Student: This site on a MoaD/ThiS family protein from Bacillaceae sets hydrophobic strand residues between a glutamate and serine-rich loops. How does a minibinder cover the greasy part while satisfying its polar neighbours?

The target: MSVQITFSGSLVNQSTPEVWNVLEEEFESVILLLKKEKPSLYKKIIDSNGNFRSFVGVYLNGTQLEGHFKDIKLRQNDEVLFIGSVAGG

The starting binder: SEEDELDAERIYRELKEFVEDEDLIREYVERLREVKERSGSFSEKYIQIISILESLEEAAGVKSPRHFRRVAEHIAIQIVRILSSN

Tutor: We can compare each design with the template, the best design so far. All structures and outcomes here are computed, with no experimental confirmation. Mutations are always in the binder.

Student: Binder Ser43, in helix 3, hydrogen-bonds to target Glu79. What does tyrosine in place of Ser43 do?

Tutor: It is predicted to weaken binding. The ring lies against target Gln4, Thr6 and Glu79, but only the backbone hydrogen bond remains. Nearby binder residues lose contacts with target Tyr59 and Pro17, suggesting that the bulk unsettles the helix.

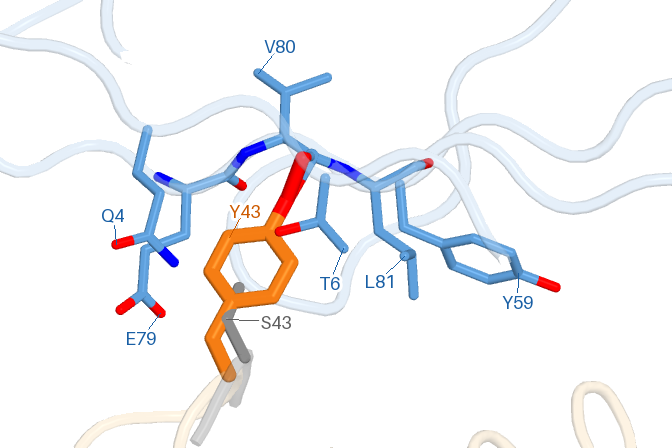
Tyrosine in place of Ser43 near target Gln4, Thr6 and Glu79, with the old side chain gray, the new orange and target residues blue. These views use one predicted model apiece and draw its polar contacts as dashes; the description keeps to bonds found in a majority of the models.

Student: Binder Ser41, in a loop, also bonds to target Glu79, while Ile47 grazes target Pro17 and Val19. What about tyrosine in place of Ser41 and valine in place of Ile47?

Tutor: Computed binding goes down sharply, and the binder has no reliable placement. Losing the small hydrogen-bonding residue may matter, but neither mutation is isolated.

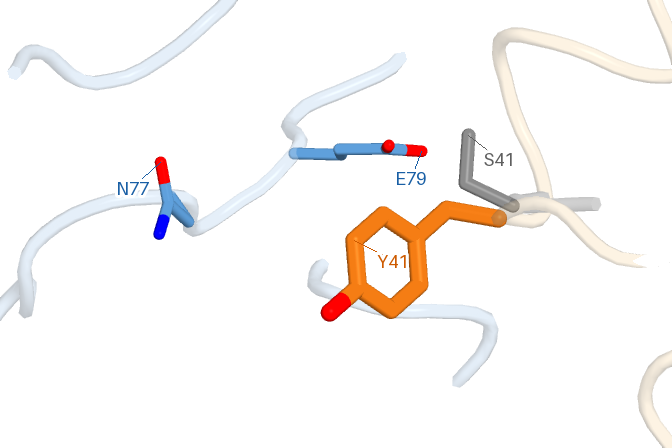
Tyrosine in place of Ser41, near target Asn77 and Glu79.

Student: And threonine in place of Ser43, that other partner of target Glu79?

Tutor: This design scores above the start and becomes the template. Thr43 rests against target Thr6 and Glu79 without serine's hydrogen bonds, and binder Tyr46 gains target Ile83. The added methyl probably improves packing where a ring is too large.

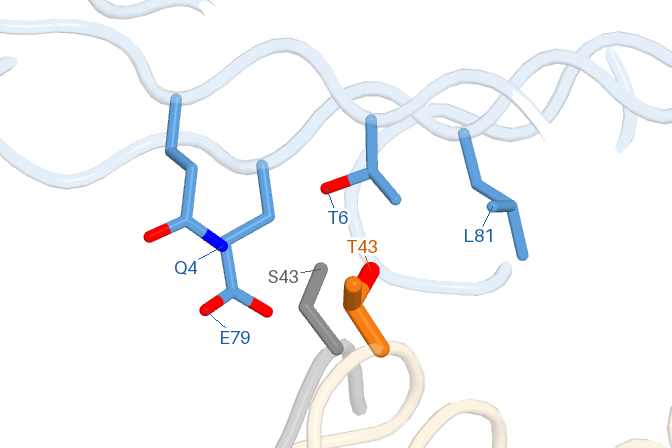
Threonine in place of Ser43, near target Thr6 and Glu79.

Student: Binder Phe42 covers target Tyr59, Gly62 and Leu81; Tyr46 covers target Leu81 and Ile83; and Ile77, in helix 4, covers target Tyr59 and Ile83. Suppose we have isoleucine in place of Phe42, methionine in place of Tyr46 and phenylalanine in place of Ile77?

Tutor: That is a far poorer predicted binder, with no dependable pose. All three replacements are hydrophobic, so this patch seems to need particular shapes too.

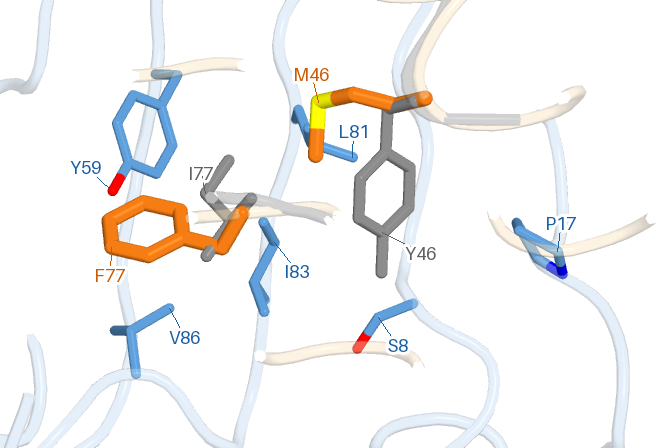
Phenylalanine in place of Ile77 and methionine in place of Tyr46, overlaid on the template's pose near target Tyr59, Leu81 and Ile83.

Student: Binder Glu73 hydrogen-bonds to target Ser8, Gly9 and Ser10, Arg69 touches target Ser15, and Ser41 bonds to target Glu79. What of valine in place of Ser41, isoleucine in place of Arg69 and lysine in place of Glu73?

Tutor: The design scores far below the template, and its position is uncertain. Lysine cannot accept hydrogen bonds as a carboxylate does, a plausible cause, though the other mutations may contribute.

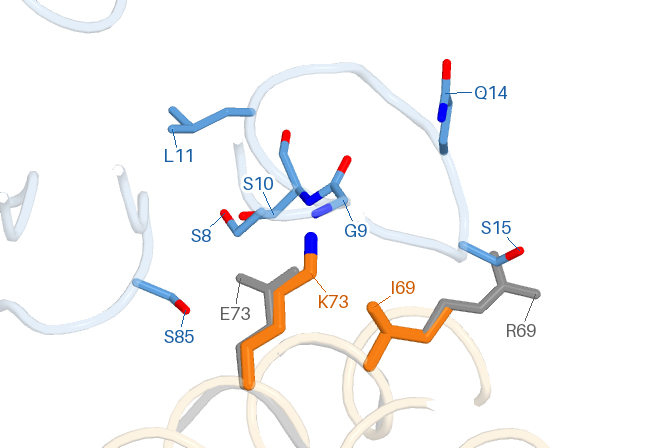
Lysine in place of Glu73 and isoleucine in place of Arg69, overlaid on the template's pose near target Ser8, Ser10 and Ser15.

Student: What about histidine in place of Phe42 and leucine in place of Ile77, where both old residues touch target Tyr59?

Tutor: Together they are predicted to weaken binding greatly. The binder shifts, with His42 keeping only target Gly62 and Leu77 only target Ile83. The smaller, more polar ring may cover the patch poorly.

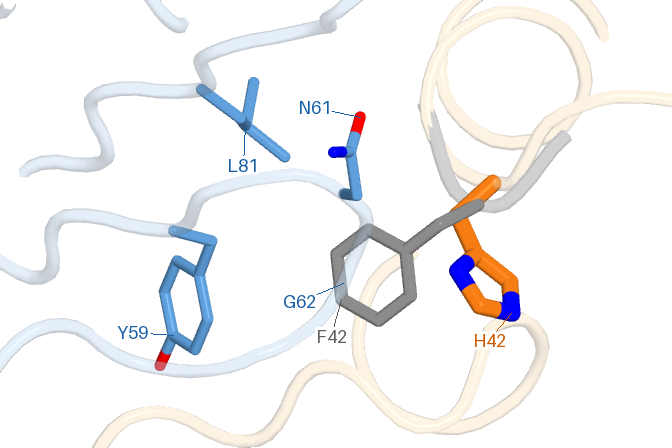
Histidine in place of Phe42, near target Tyr59, Gly62 and Leu81.

Student: Binder Arg81 leans on target Tyr59, and Glu73 holds the target's serines. How do tyrosine in place of Glu73 and methionine in place of Arg81 fare?

Tutor: Computed binding goes down steeply, leaving no trustworthy pose. A bulky phenol probably cannot reproduce the carboxylate's bonds, although methionine's share is unknown.

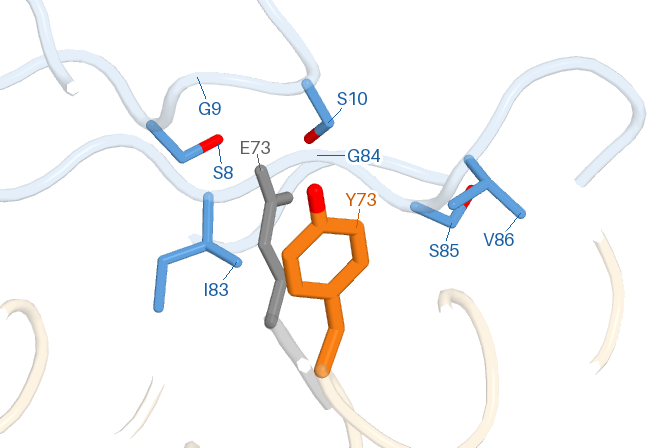
Tyrosine in place of Glu73, near target Ser8, Gly9 and Ser10.

Student: And just methionine in place of Ile77, which spans target Tyr59 and Ile83?

Tutor: It is a poorer predicted binder. Met77 retains target Ile83 but loses Tyr59, so a flexible, unbranched chain may bridge them less well.

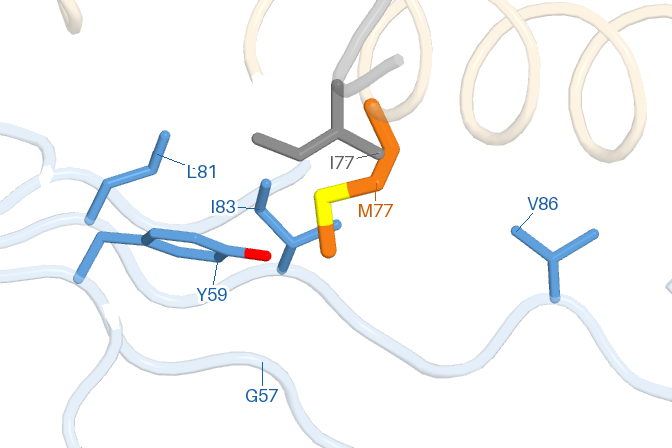
Methionine in place of Ile77, near target Tyr59 and Ile83.

Student: What about leucine in place of Ile77 at that same spot, with threonine in place of Ser41, the partner of target Glu79?

Tutor: The pair is predicted to strengthen binding, and both enter the template. Leu77 touches target Tyr59 and Ile83, while Thr41 keeps the bond to target Glu79 and adds packing against it. That packing may explain the gain, but the two effects cannot be separated.

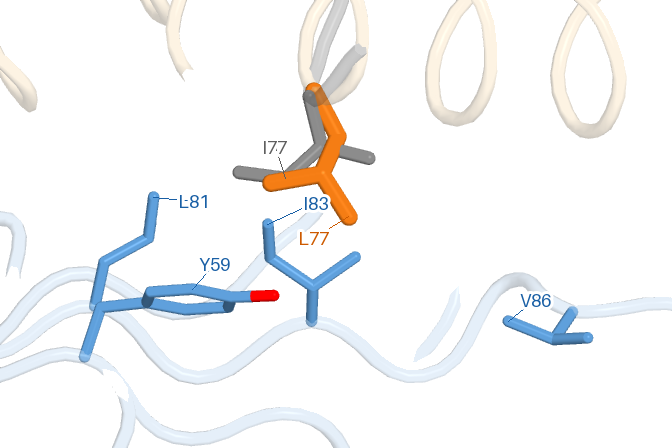
Leucine in place of Ile77, near target Tyr59 and Ile83.

Student: Binder Phe42, Tyr46 and Leu77 now share target Tyr59, Leu81 and Ile83. What happens with glutamine in place of Phe42, leucine in place of Tyr46 and glutamate in place of Leu77?

Tutor: This scores far below the template and finds no clear placement. Removing both rings while bringing a charge onto a hydrophobic surface is probably costly.

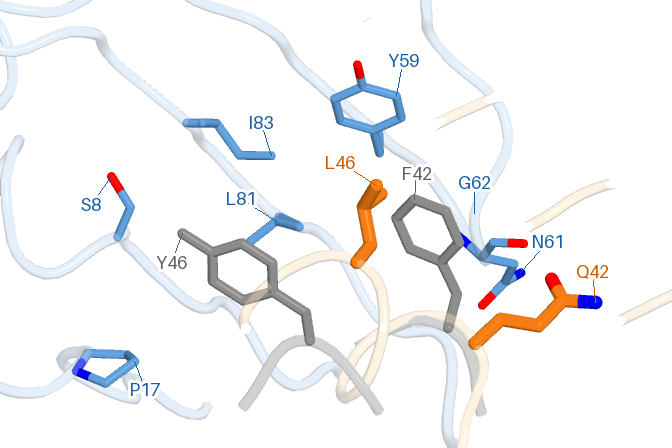
Leucine in place of Tyr46 and glutamine in place of Phe42, near target Tyr59, Leu81 and Ile83.

Student: Binder Glu73 bonds to target Ser8, Gly9 and Ser10, His74 brushes target Ser85, and Leu77 spans target Tyr59 and Ile83. What about aspartate in place of Glu73, serine in place of His74 and valine in place of Leu77?

Tutor: Computed binding goes down. Asp73 bonds only to target Ser10, Ser74 has no lasting contact, and Val77 touches only target Ile83. Shortening all three apparently sacrifices reach.

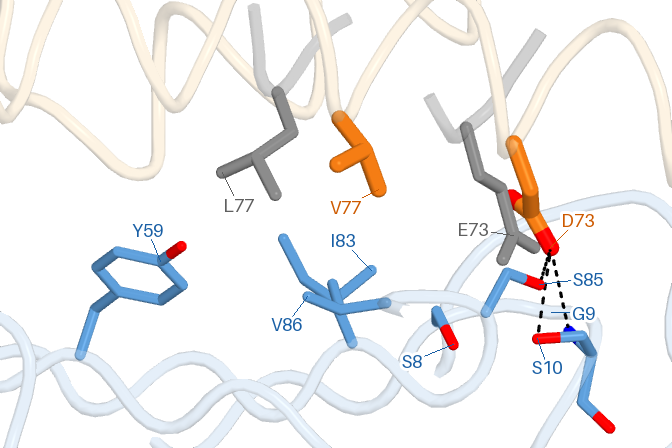
Aspartate in place of Glu73 and valine in place of Leu77, near target Ser10, Tyr59 and Ile83.

Student: Binder Leu6, in helix 1, has no consistent target contact. What does glutamate in place of Leu6 do?

Tutor: It is predicted to weaken binding. Glu6 has no steady partner on the target either, so the contacts do not explain this.

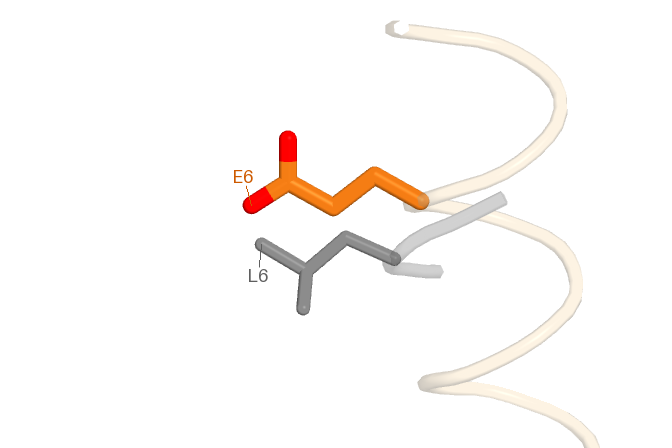
Glutamate in place of Leu6, with the old binder overlaid on the new pose and no target residue near enough to draw.

Student: Back at the rings over target Tyr59, Leu81 and Ile83, what of glutamine in place of Phe42 and methionine in place of Tyr46?

Tutor: The result is a much poorer predicted binder, without a settled pose. Binder Leu77 is unchanged here, which suggests that at least one ring is important.

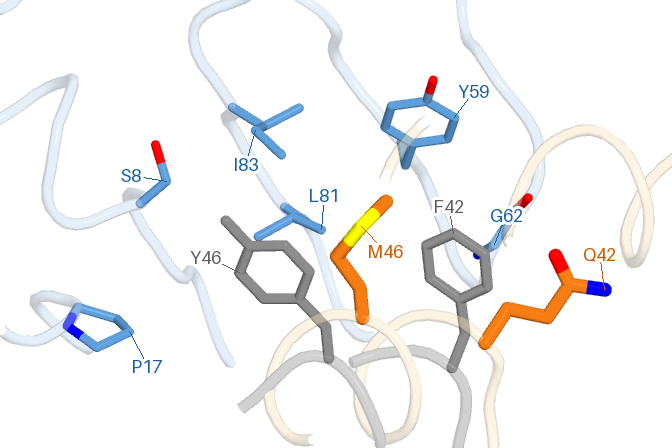
Methionine in place of Tyr46 and glutamine in place of Phe42, near target Tyr59, Leu81 and Ile83.

Student: Binder Arg81 now only skims target Tyr59 and Gln64, Leu77 spans target Tyr59 and Ile83, and Leu6 lies outside the interface. What about glutamate in place of Leu6, valine in place of Leu77 and histidine in place of Arg81?

Tutor: Computed binding goes up, and all three join the template. Val77 keeps both contacts, while His81 lies against target Tyr59 and bonds to the target's Gly62 backbone. Binder Thr43 gains a bond to target Glu79, and Glu73 one to target Gly84, though contacts with target Ser15 and Pro17 disappear. Histidine is a plausible contributor, but is never tested alone.

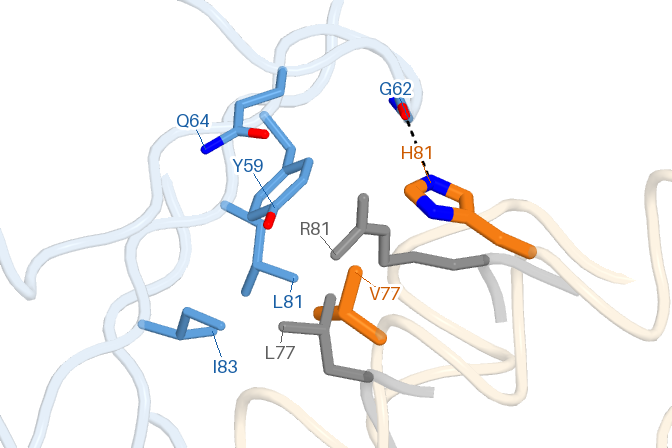
Valine in place of Leu77 and histidine in place of Arg81, near target Tyr59, Gly62 and Ile83.

Student: Here binder His74 bonds to the backbone of target Phe55 and touches target Ile83, while Glu54 grazes target Ser15. How do asparagine in place of Glu54 and serine in place of His74 fare?

Tutor: They score far below the template. Asn54 bonds to the target's Ser15 backbone, but Ser74 merely brushes target Ser85, and binder Glu73 and His81 lose some contacts. His74 may help seat helix 4.

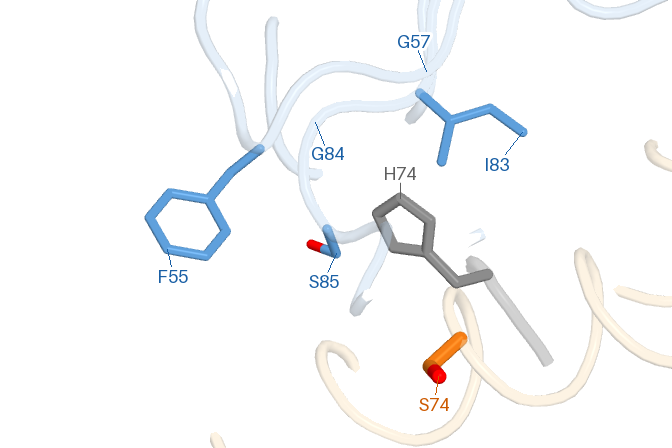
Serine in place of His74, near target Phe55, Ile83 and Ser85.

Student: Consider glycine in place of Asp23, lysine in place of Arg38 and aspartate in place of Glu73. Of these, only Glu73 engages the target, at Ser8, Ser10, Ile83 and Gly84. What follows?

Tutor: Computed binding goes down. Asp73 keeps those partners but misses the target's Ser10 backbone, and binder His74 loses target Ile83. Shorter reach could explain it, as could glycine loosening helix 2.

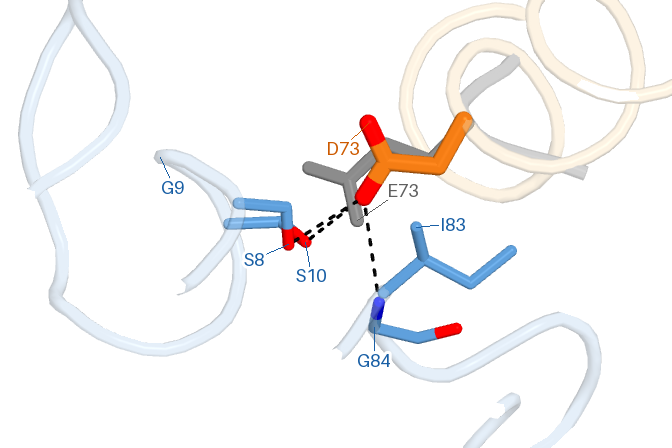
Aspartate in place of Glu73, near target Ser8, Ser10 and Gly84.

Student: Binder Glu44 sits near the like-charged target Glu79, and His67 has no stable target contact. What about serine in place of Glu44 and arginine in place of His67?

Tutor: This is a poorer predicted binder. The like-charge pairing disappears and Arg67 bonds to the target's Gly89 backbone, but binder Phe42 loses target Leu81. Central packing may outweigh gains at the edge.

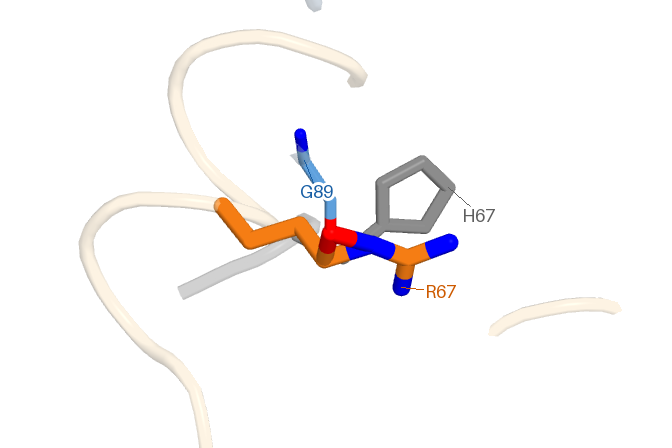
Arginine in place of His67 near target Gly89, with the old binder overlaid on the new pose.

Student: Binder Tyr46 covers target Leu81 and Ile83, and Glu73 bonds to target Ser8, Ser10 and Gly84. What of valine in place of Tyr46 and arginine in place of Glu73?

Tutor: They are predicted to weaken binding greatly. Val46 reaches only target Leu81, and Arg73 lies against target Ile83 and Gly84 without hydrogen bonds. Either loss could be responsible.

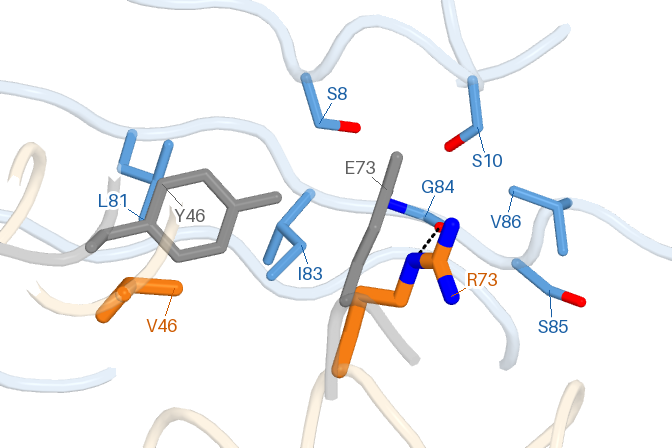
Arginine in place of Glu73 and valine in place of Tyr46, near target Leu81, Ile83 and Gly84.

Student: And asparagine in place of Glu73 alone, amid those same hydrogen bonds?

Tutor: It scores far below the template. Asn73 keeps target Ser10, Ile83 and Gly84, but loses the bonds to target Ser8 and the Ser10 backbone. Designs with the similarly sized aspartate suffer less, suggesting that charge matters as well as length.

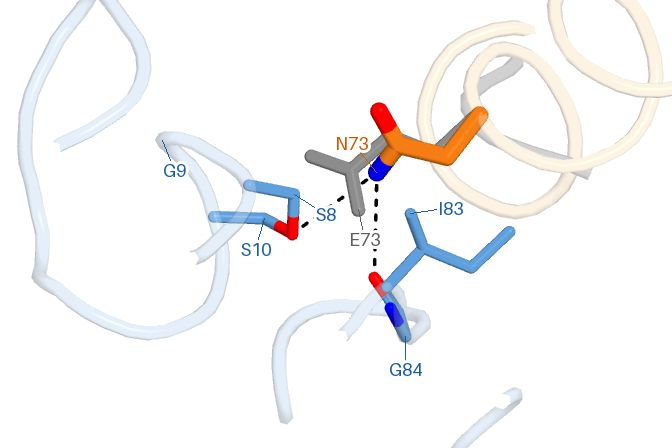
Asparagine in place of Glu73, near target Ser8, Ser10 and Gly84.

Student: Which design is best overall?

Tutor: The template carrying Glu6, Thr41, Thr43, Val77 and His81. It is a far better predicted binder than the start, with a confidently modelled interface.

Its sequence: SEEDEEDAERIYRELKEFVEDEDLIREYVERLREVKERSGTFTEKYIQIISILESLEEAAGVKSPRHFRRVAEHIAVQIVHILSSN

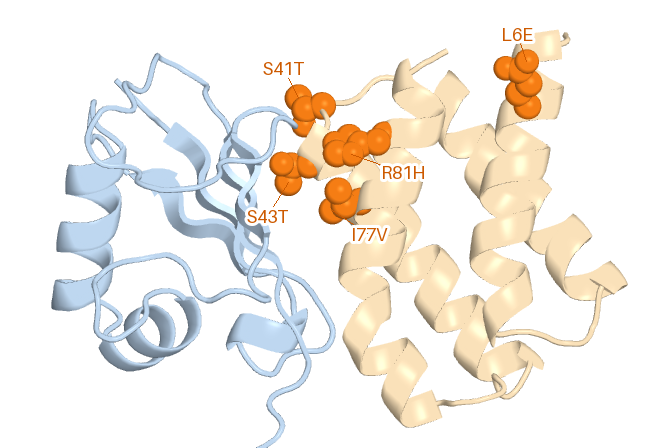
The final complex, with the target pale blue, the binder pale orange and side chains that differ from the start as orange spheres.

Student: So what does this target want from a binder?

Tutor: The predictions favor aromatic Phe42 and Tyr46, with a branched aliphatic residue at binder position 77, over target Tyr59, Leu81 and Ile83. On one side, they favor binder Glu73, whose long, negative side chain reaches the target's serines and backbone. On the other, they favor small threonines at binder positions 41 and 43 beside target Glu79. Binder His74 and His81 combine packing with bonds to the target's backbone, although their support comes from combined mutations.

The predictions argue against a bulky ring beside target Glu79, methionine at binder position 77, replacing the binder's central aromatic pair, and neutral or positive residues at binder position 73.